# Refining a nanobody against a Methanobrevibacter protein

Our target was the SseB protein N-terminal domain-containing protein from Methanobrevibacter.

Target sequence: MEINIEELKKVTLYCPTYKVDDDMNFIAFGDENNFKIAVFTTEEKYEAGYEYLKLDQQEQEYSLYTTDMELFIELAVNDDGFSGLIVNLPEDNMIVDSEKLASLK

Starting nanobody, numbered sequentially along the chain: QVQLVESGGGSVQPGESLRLSCQASGRDSNIAEMAWYRQAPGKQRELVARITRSQGPIYGDSAWGRFTISRDNTRNTVYLQMTSLNVEDTAVYYCNGLSLKGSSMGSFRDYWGRGTQVTVSS

Co-folded model of the target and the binder:
């Protein structure tokens, strides 16, 4: 946190998404009052997660969306139901909770 | 629906400056993040700069040290101040806005402007 906050906010995240009508959606686990979003820190991790989650076998079409940590910091500040990120399924399966994300604001 | 309208593009000589503006308008103006992207002919679109409502800016490699993004939240407007322009900065510059839908479990909507041309030639 004290090292370089701007570099931490610039971490690139690789996110599987799907479209419903005009809306894009991250893959979320949980419910509207307590959900986490699946993200990946590299393309290789994304591909492994894509395979693990069997996204090529779903009726939904999934696309890679790339963004950075700042988007999820903003979500953590504005959506009480968002509880954090699940990073690099299945290999790392690391949780970054929303309170930690909001503290990086 | 949200509309993004860019302005401020044009032709300049190397070393000169330009300021781009992008205004978001529409009924749903909950724009969490605004950004500038650019695309030169034959190249992929690349991030120039990004800014959220509450966070400081993030710059792409091409903008570091020369460009400044800023945001006026009351006017839903983002600016890109470009200085020390060179011929490699020639591109169409696109405004991008991302609206987060609260309580929708991570749903979002992505908006793009039509772009504004920036040409740097000697």
């Amino acid at each position: 946190m004290e090292i370089n906050i701007e570099e931490l906010k610039k971490v690139t995240l690789y996110c599987p998404t799907y479209k419903v009508d005009d809306d894009m959606n991250f893959i979320a686990f949980g419910d509207e009052n307590n959900f986490k979003i699946a993200v990946f820190t590299t393309e290789e991790k994304y591909e492994a997660g894509y395979e693990y989650l069997k996204l090529d076998q779903q009726e939904q079409e999934y696309s890679l969306y790339t963004t950075d940590m700042e988007l999820f910091i903003e979500l953590a500040v504005n959506d009480d139901g968002f509880s954090g990120l699940i990073v690099n399924l299945p290999e790392d399966n690391m949780i970054v909770d929303s309170e930690k994300l909001a503290s990086l604001k | 629906q949200v509309q993004l309208v860019e302005s401020g593009g044009g032709s300049v000589q190397p070393g000169e400056s330009l300021r781009l503006s992008c205004q978001a308008s529409g009924r749903d103006s909950n724009i969490a993040e605004m950004a500038w992207y650019r695309q030169a002919p034959g190249k992929q679109r690349e991030l120039v700069a990004r800014i959220t409502r509450s966070q400081g800016p993030i710059y792409g490699d091409s903008a570091w040290g020369r460009f400044t993004i800023s945001r006026d939240n009351t006017r839903n407007t983002v600016y890109l101040q470009m200085t020390s322009l060179n011929v490699e900065d020639t591109a169409v510059y696109y405004c991008n806005g991302l609206s987060l839908k609260g309580s929708s479990m991570g749903s979002f909507r992505d908006y793009w402007g039509r772009g504004t041309q920036v040409t740097v030639s000697s």

Every structure and binding outcome here was predicted rather than measured.

## Q55Y/G106L

The first candidate, Q55Y/G106L, was a predicted regression from the starting design. Binder Q55 had hydrogen-bonded to target K9, and binder G106 had paired backbones with target F26. The mutant could not be placed reliably, so its contacts offered no explanation.

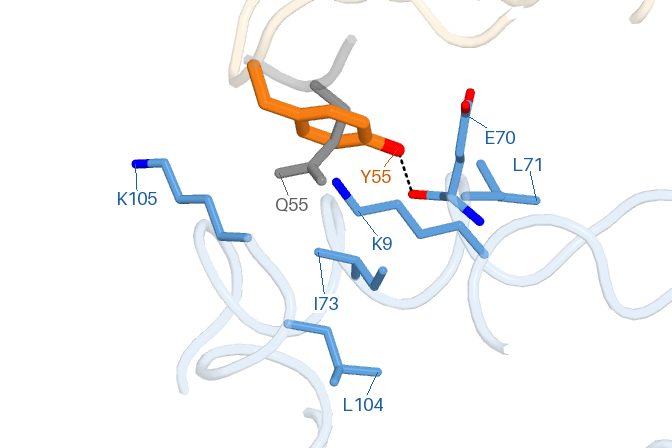
Q55Y near target K9, E70 and K105, with the old side chain gray, the new one orange and target residues blue. In every panel, a dashed line is a polar contact in that particular model; only those that persist from model to model count as bonds in the text.

## L100W/M105W

The computed effect of L100W/M105W on binding was neutral. W100 kept the leucine's contacts with target L71 and L75 and also reached F26, F72 and E74. W105 gained target G30 but lost E32 and F35. The extra bulk brought no evident benefit, and the starting design remained the current lead.

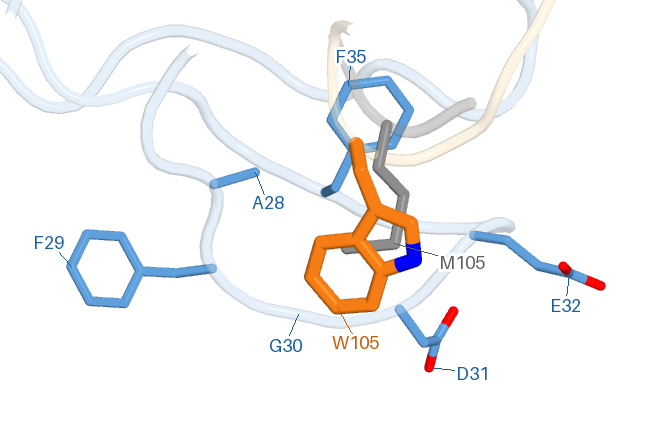
M105W beside target A28, G30, D31, E32 and F35.

## S107M/F108L

Against the current lead, S107M/F108L lost on predicted binding. Binder S107 had hydrogen-bonded to target N25, while binder F108 had nestled among target T17, M24, F26 and Y65. Losing the hydroxyl or the aromatic ring may have hurt, but no trustworthy complex emerged to explain the result.

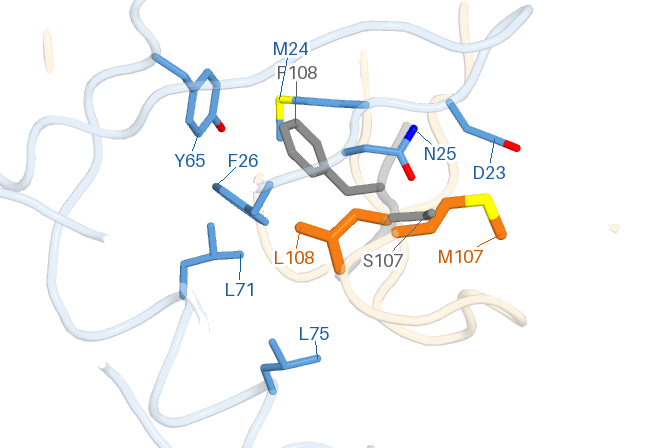
S107M/F108L near target M24, N25, F26 and Y65.

## I58P

With I58P, in CDR2, modelled binding went up, giving a new lead. Isoleucine had rested against target K10, D68 and E70, whereas proline made no lasting contact. The nanobody shifted: its R50 lost a salt bridge to target D68, and its E33 gained hydrogen bonds to target Y65 and T67. The benefit was perhaps indirect.

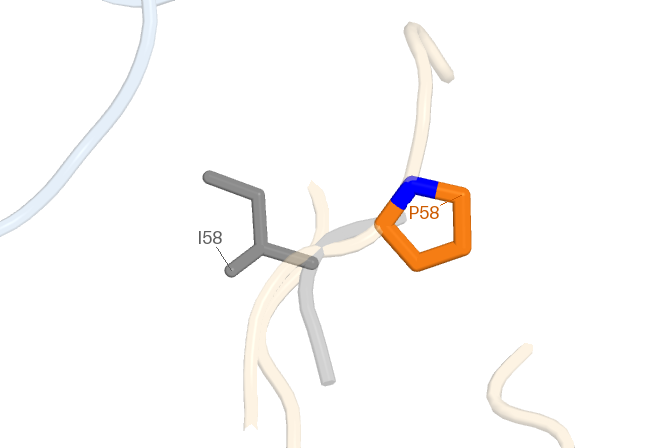
I58P, with the old binder overlaid on the new pose.

## G56N/S103G

For G56N/S103G, the verdict was improved predicted binding, and both mutations were kept. N56 found no stable partner, and G103 only brushed target E32. Elsewhere, binder T52 settled against target E74 and binder F108 against target M24, while other contacts disappeared. The cause of the gain stayed unclear.

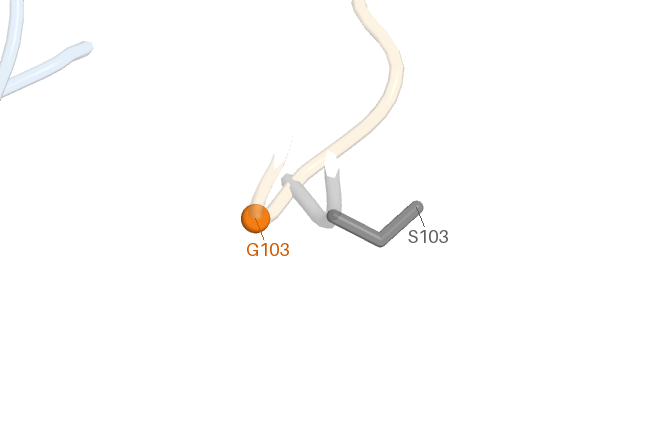
S103G in the binder.

## D110M

D110M, in CDR3, was a predicted improvement on the current lead and was carried forward. It exchanged a salt bridge with target K19 for packing against target Y65, which binder F108 now touched too. A flexible, nonpolar side chain plausibly suited that aromatic surface better than a charge.

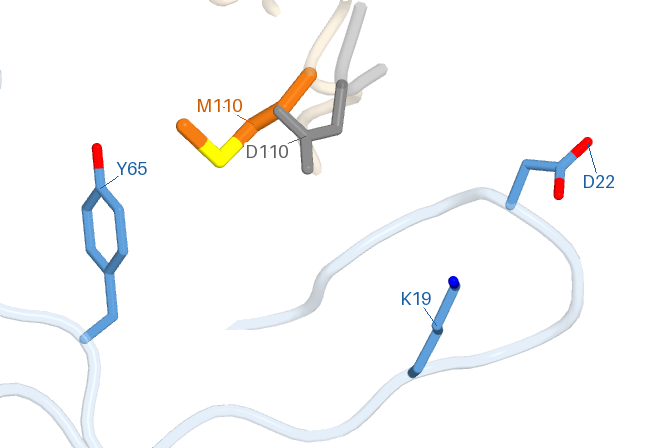
D110M with target K19, D22 and Y65.

## P58I/L98V/G102Y

The computed effect of P58I/L98V/G102Y was favorable, making this candidate the current lead. The pose shifted again. The restored I58 lay against target T66 and T67, and position 98 traded target L71 for Y65. Where glycine had made no lasting contact, Y102 covered target L75, N78 and D79 and hydrogen-bonded to E74. Filling that space may have helped, though no mutation was isolated.

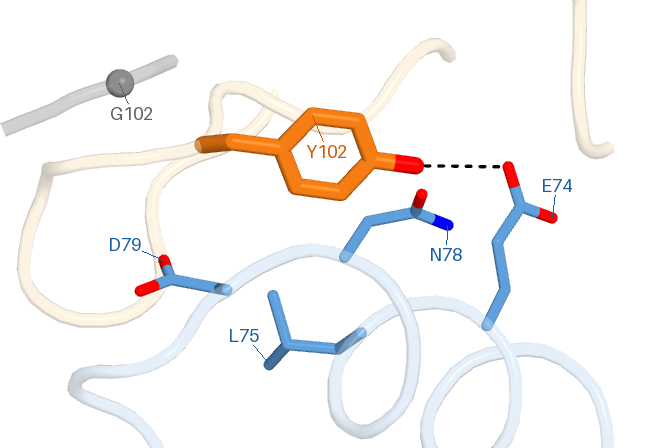
G102Y with target E74, L75, N78 and D79.

## A32N

Against the current lead, A32N, in CDR1, tied on predicted binding and was set aside. Alanine had only grazed target L71 and E74; asparagine leaned on the first and hydrogen-bonded to the second. Binder Y102 lost its own bond to E74, so the changes may have cancelled.

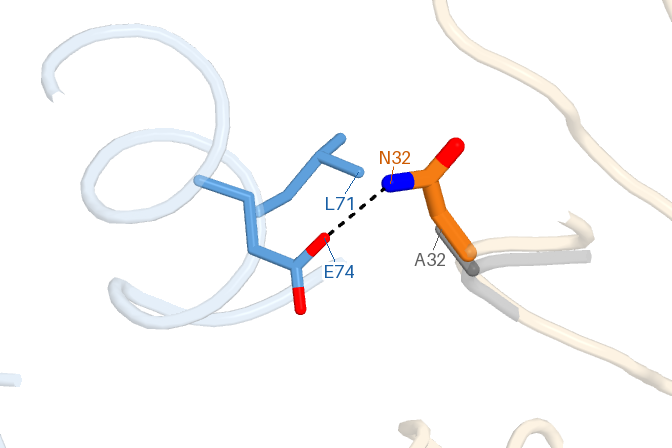
A32N beside target L71 and E74.

## M105G

With M105G, modelled binding stayed put, as did the lead. Methionine had lain against target D31, E32 and F35, while glycine scarcely reached that surface. Those contacts apparently contributed little, consistent with the earlier tolerance of tryptophan here.

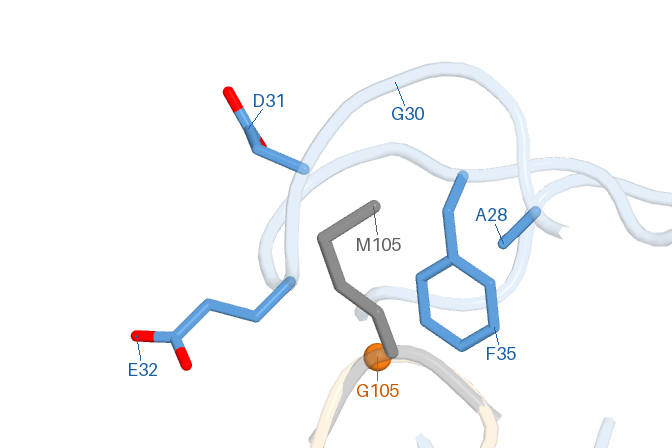
M105G near target A28, D31, E32 and F35.

## S104G

The verdict on S104G was steady predicted binding, and it was not adopted. Serine had skimmed target D79, and glycine made similarly faint contacts there and at target E32 and F35. The hydroxyl seemed dispensable.

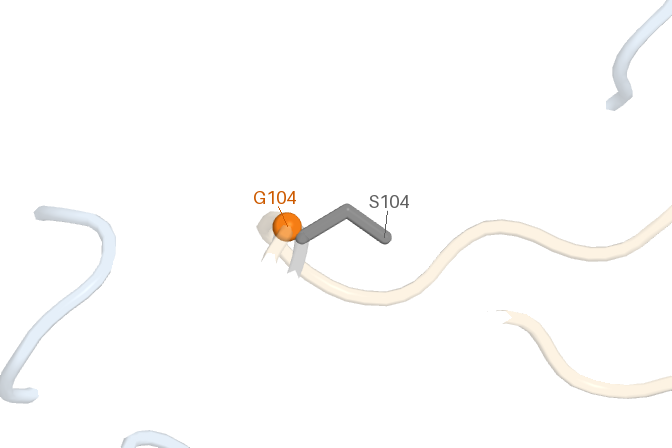
S104G in the binder.

## G103P/F108G

G103P/F108G was a large predicted regression from the current lead. G108 kept the backbone hydrogen bond with target M24 but lost all the ring's packing against target T17, M24, F26 and Y65. Proline at 103 lost a backbone bond to target D79. Stripping that mostly nonpolar patch was a plausible cause, though either mutation could have contributed.

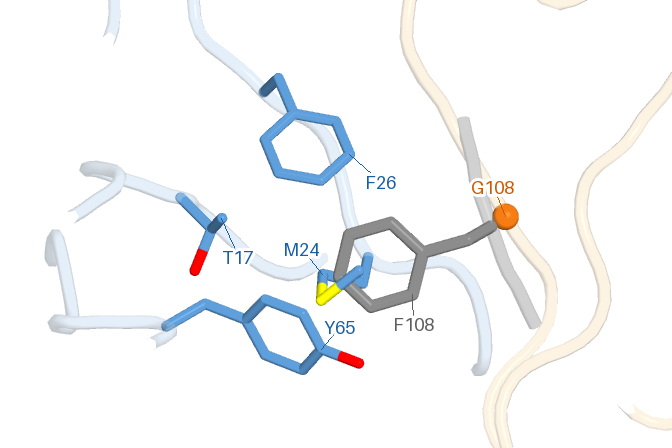
F108G with target T17, M24, F26 and Y65.

## R53H/Y102F/G106N

The computed effect of R53H/Y102F/G106N was unfavorable. The shorter, mostly neutral H53 lost arginine's salt bridge to target E74, and F102 lacked the hydroxyl that had bonded to the same glutamate. N106 kept its backbone pairing with target F26 and added packing nearby. Releasing E74 may have outweighed those additions.

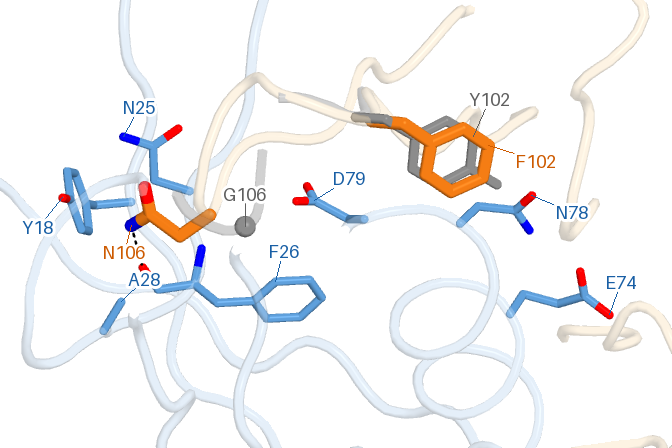
Y102F/G106N near target N25, F26, A28, E74 and N78.

## N56I/S104G

Against the current lead, N56I/S104G lost on predicted binding. By now, binder N56 rested on target K10 and hydrogen-bonded to target D68. Isoleucine's side chain could not make that bond and hardly met the surface, while G104 again made only faint contacts. Since S104G alone had been neutral, N56I was the likelier cause.

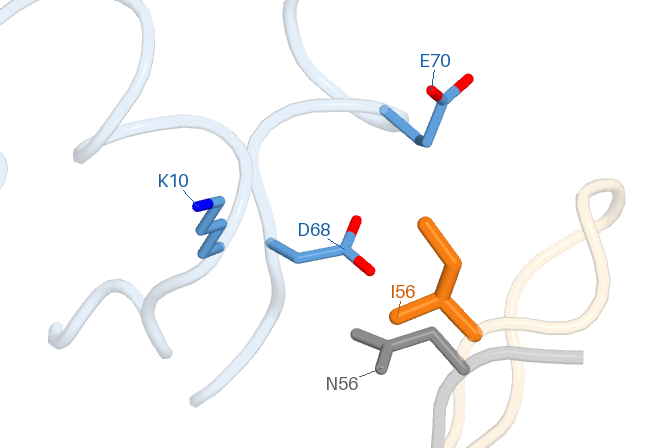
N56I with target K10, D68 and E70.

## E33Y/R50Q/S104F

With E33Y/R50Q/S104F, modelled binding fell sharply. Binder E33 had hydrogen-bonded to target Y65 and T67, and binder R50 to target Y65 and the T66 backbone. Both replacements bonded to target D68 instead, while binder N56 lost its bond there; F104 made little contact. Disrupting this network may have cost far more than was gained by removing E33's negative charge from beside D68.

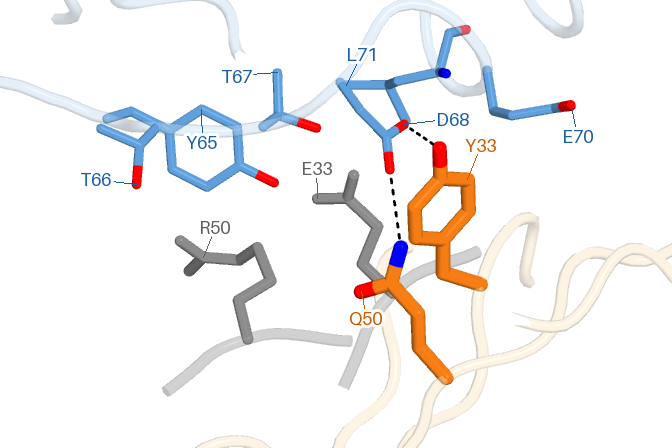
E33Y/R50Q with target Y65, T66, T67 and D68.

## A32N/T52S/M105G

For A32N/T52S/M105G, the verdict was improved predicted binding, and all three were kept. N32 again displaced binder Y102 as a hydrogen-bond partner of target E74, and G105 again shed packing. S52 hydrogen-bonded to target E70, which threonine had merely grazed. Because the other mutations had each tied alone, T52S probably made the difference, by itself or in combination with them.

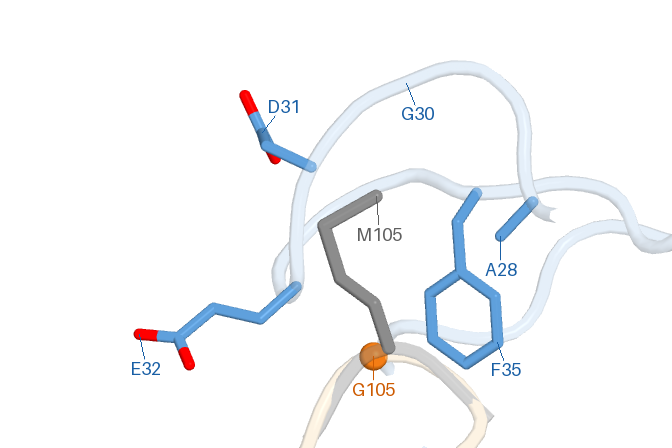
M105G beside target A28, D31, E32 and F35.

## R109T

R109T brought no predicted change from the current lead and was left out. Arginine had contacted target D22 and formed a salt bridge with target D23. Threonine offered a hydrogen bond to D23, which apparently sufficed.

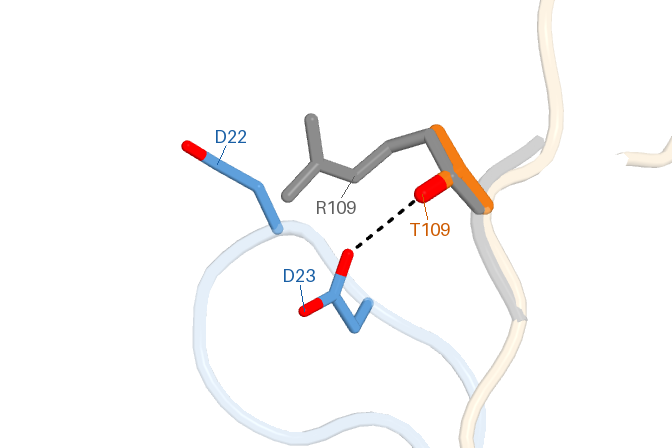
R109T with target D22 and D23.

## What this target wanted

The best design was the A32N/T52S/M105G candidate, predicted to bind far better than the start. Altogether it carried A32N/T52S/G56N/L98V/G102Y/S103G/M105G/D110M.

Final sequence: QVQLVESGGGSVQPGESLRLSCQASGRDSNINEMAWYRQAPGKQRELVARISRSQNPIYGDSAWGRFTISRDNTRNTVYLQMTSLNVEDTAVYYCNGVSLKYGSGGSFRMYWGRGTQVTVSS

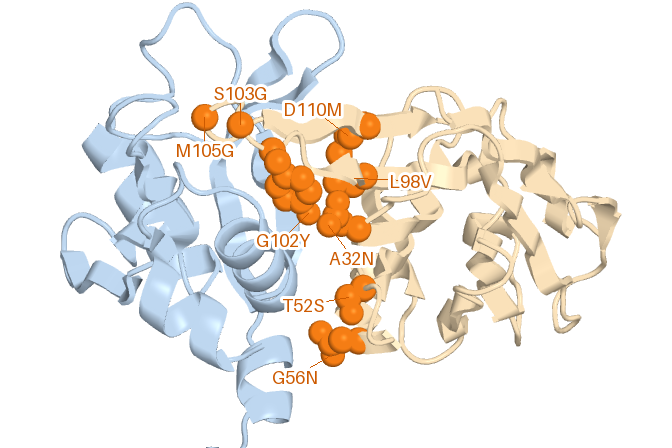
The final complex, with the target pale blue, the binder pale orange and side chains that differ from the start as orange spheres.

The predictions favored nonpolar packing from CDR3: an aromatic F108 among target T17, M24, F26 and Y65, with V98 and M110 also against target Y65, and L100 and Y102 around target L75. Binder positions 106 and 108 paired backbones with the target strand at F26 and M24.

From CDR1 and CDR2, they favored polar side chains: E33 and R50 bonding along target Y65 to T67, N56 reaching target D68, a small hydroxyl at 52 for target E70, and a positive R53 opposite target E74.

Binder positions 104, 105 and 109 tolerated smaller side chains. The changes to avoid, judging from mutations made in groups, were removing the ring at 108 and disturbing the polar partners at 33, 50, 53 and 56. Extra bulk or additional contacts did not reliably improve predicted binding.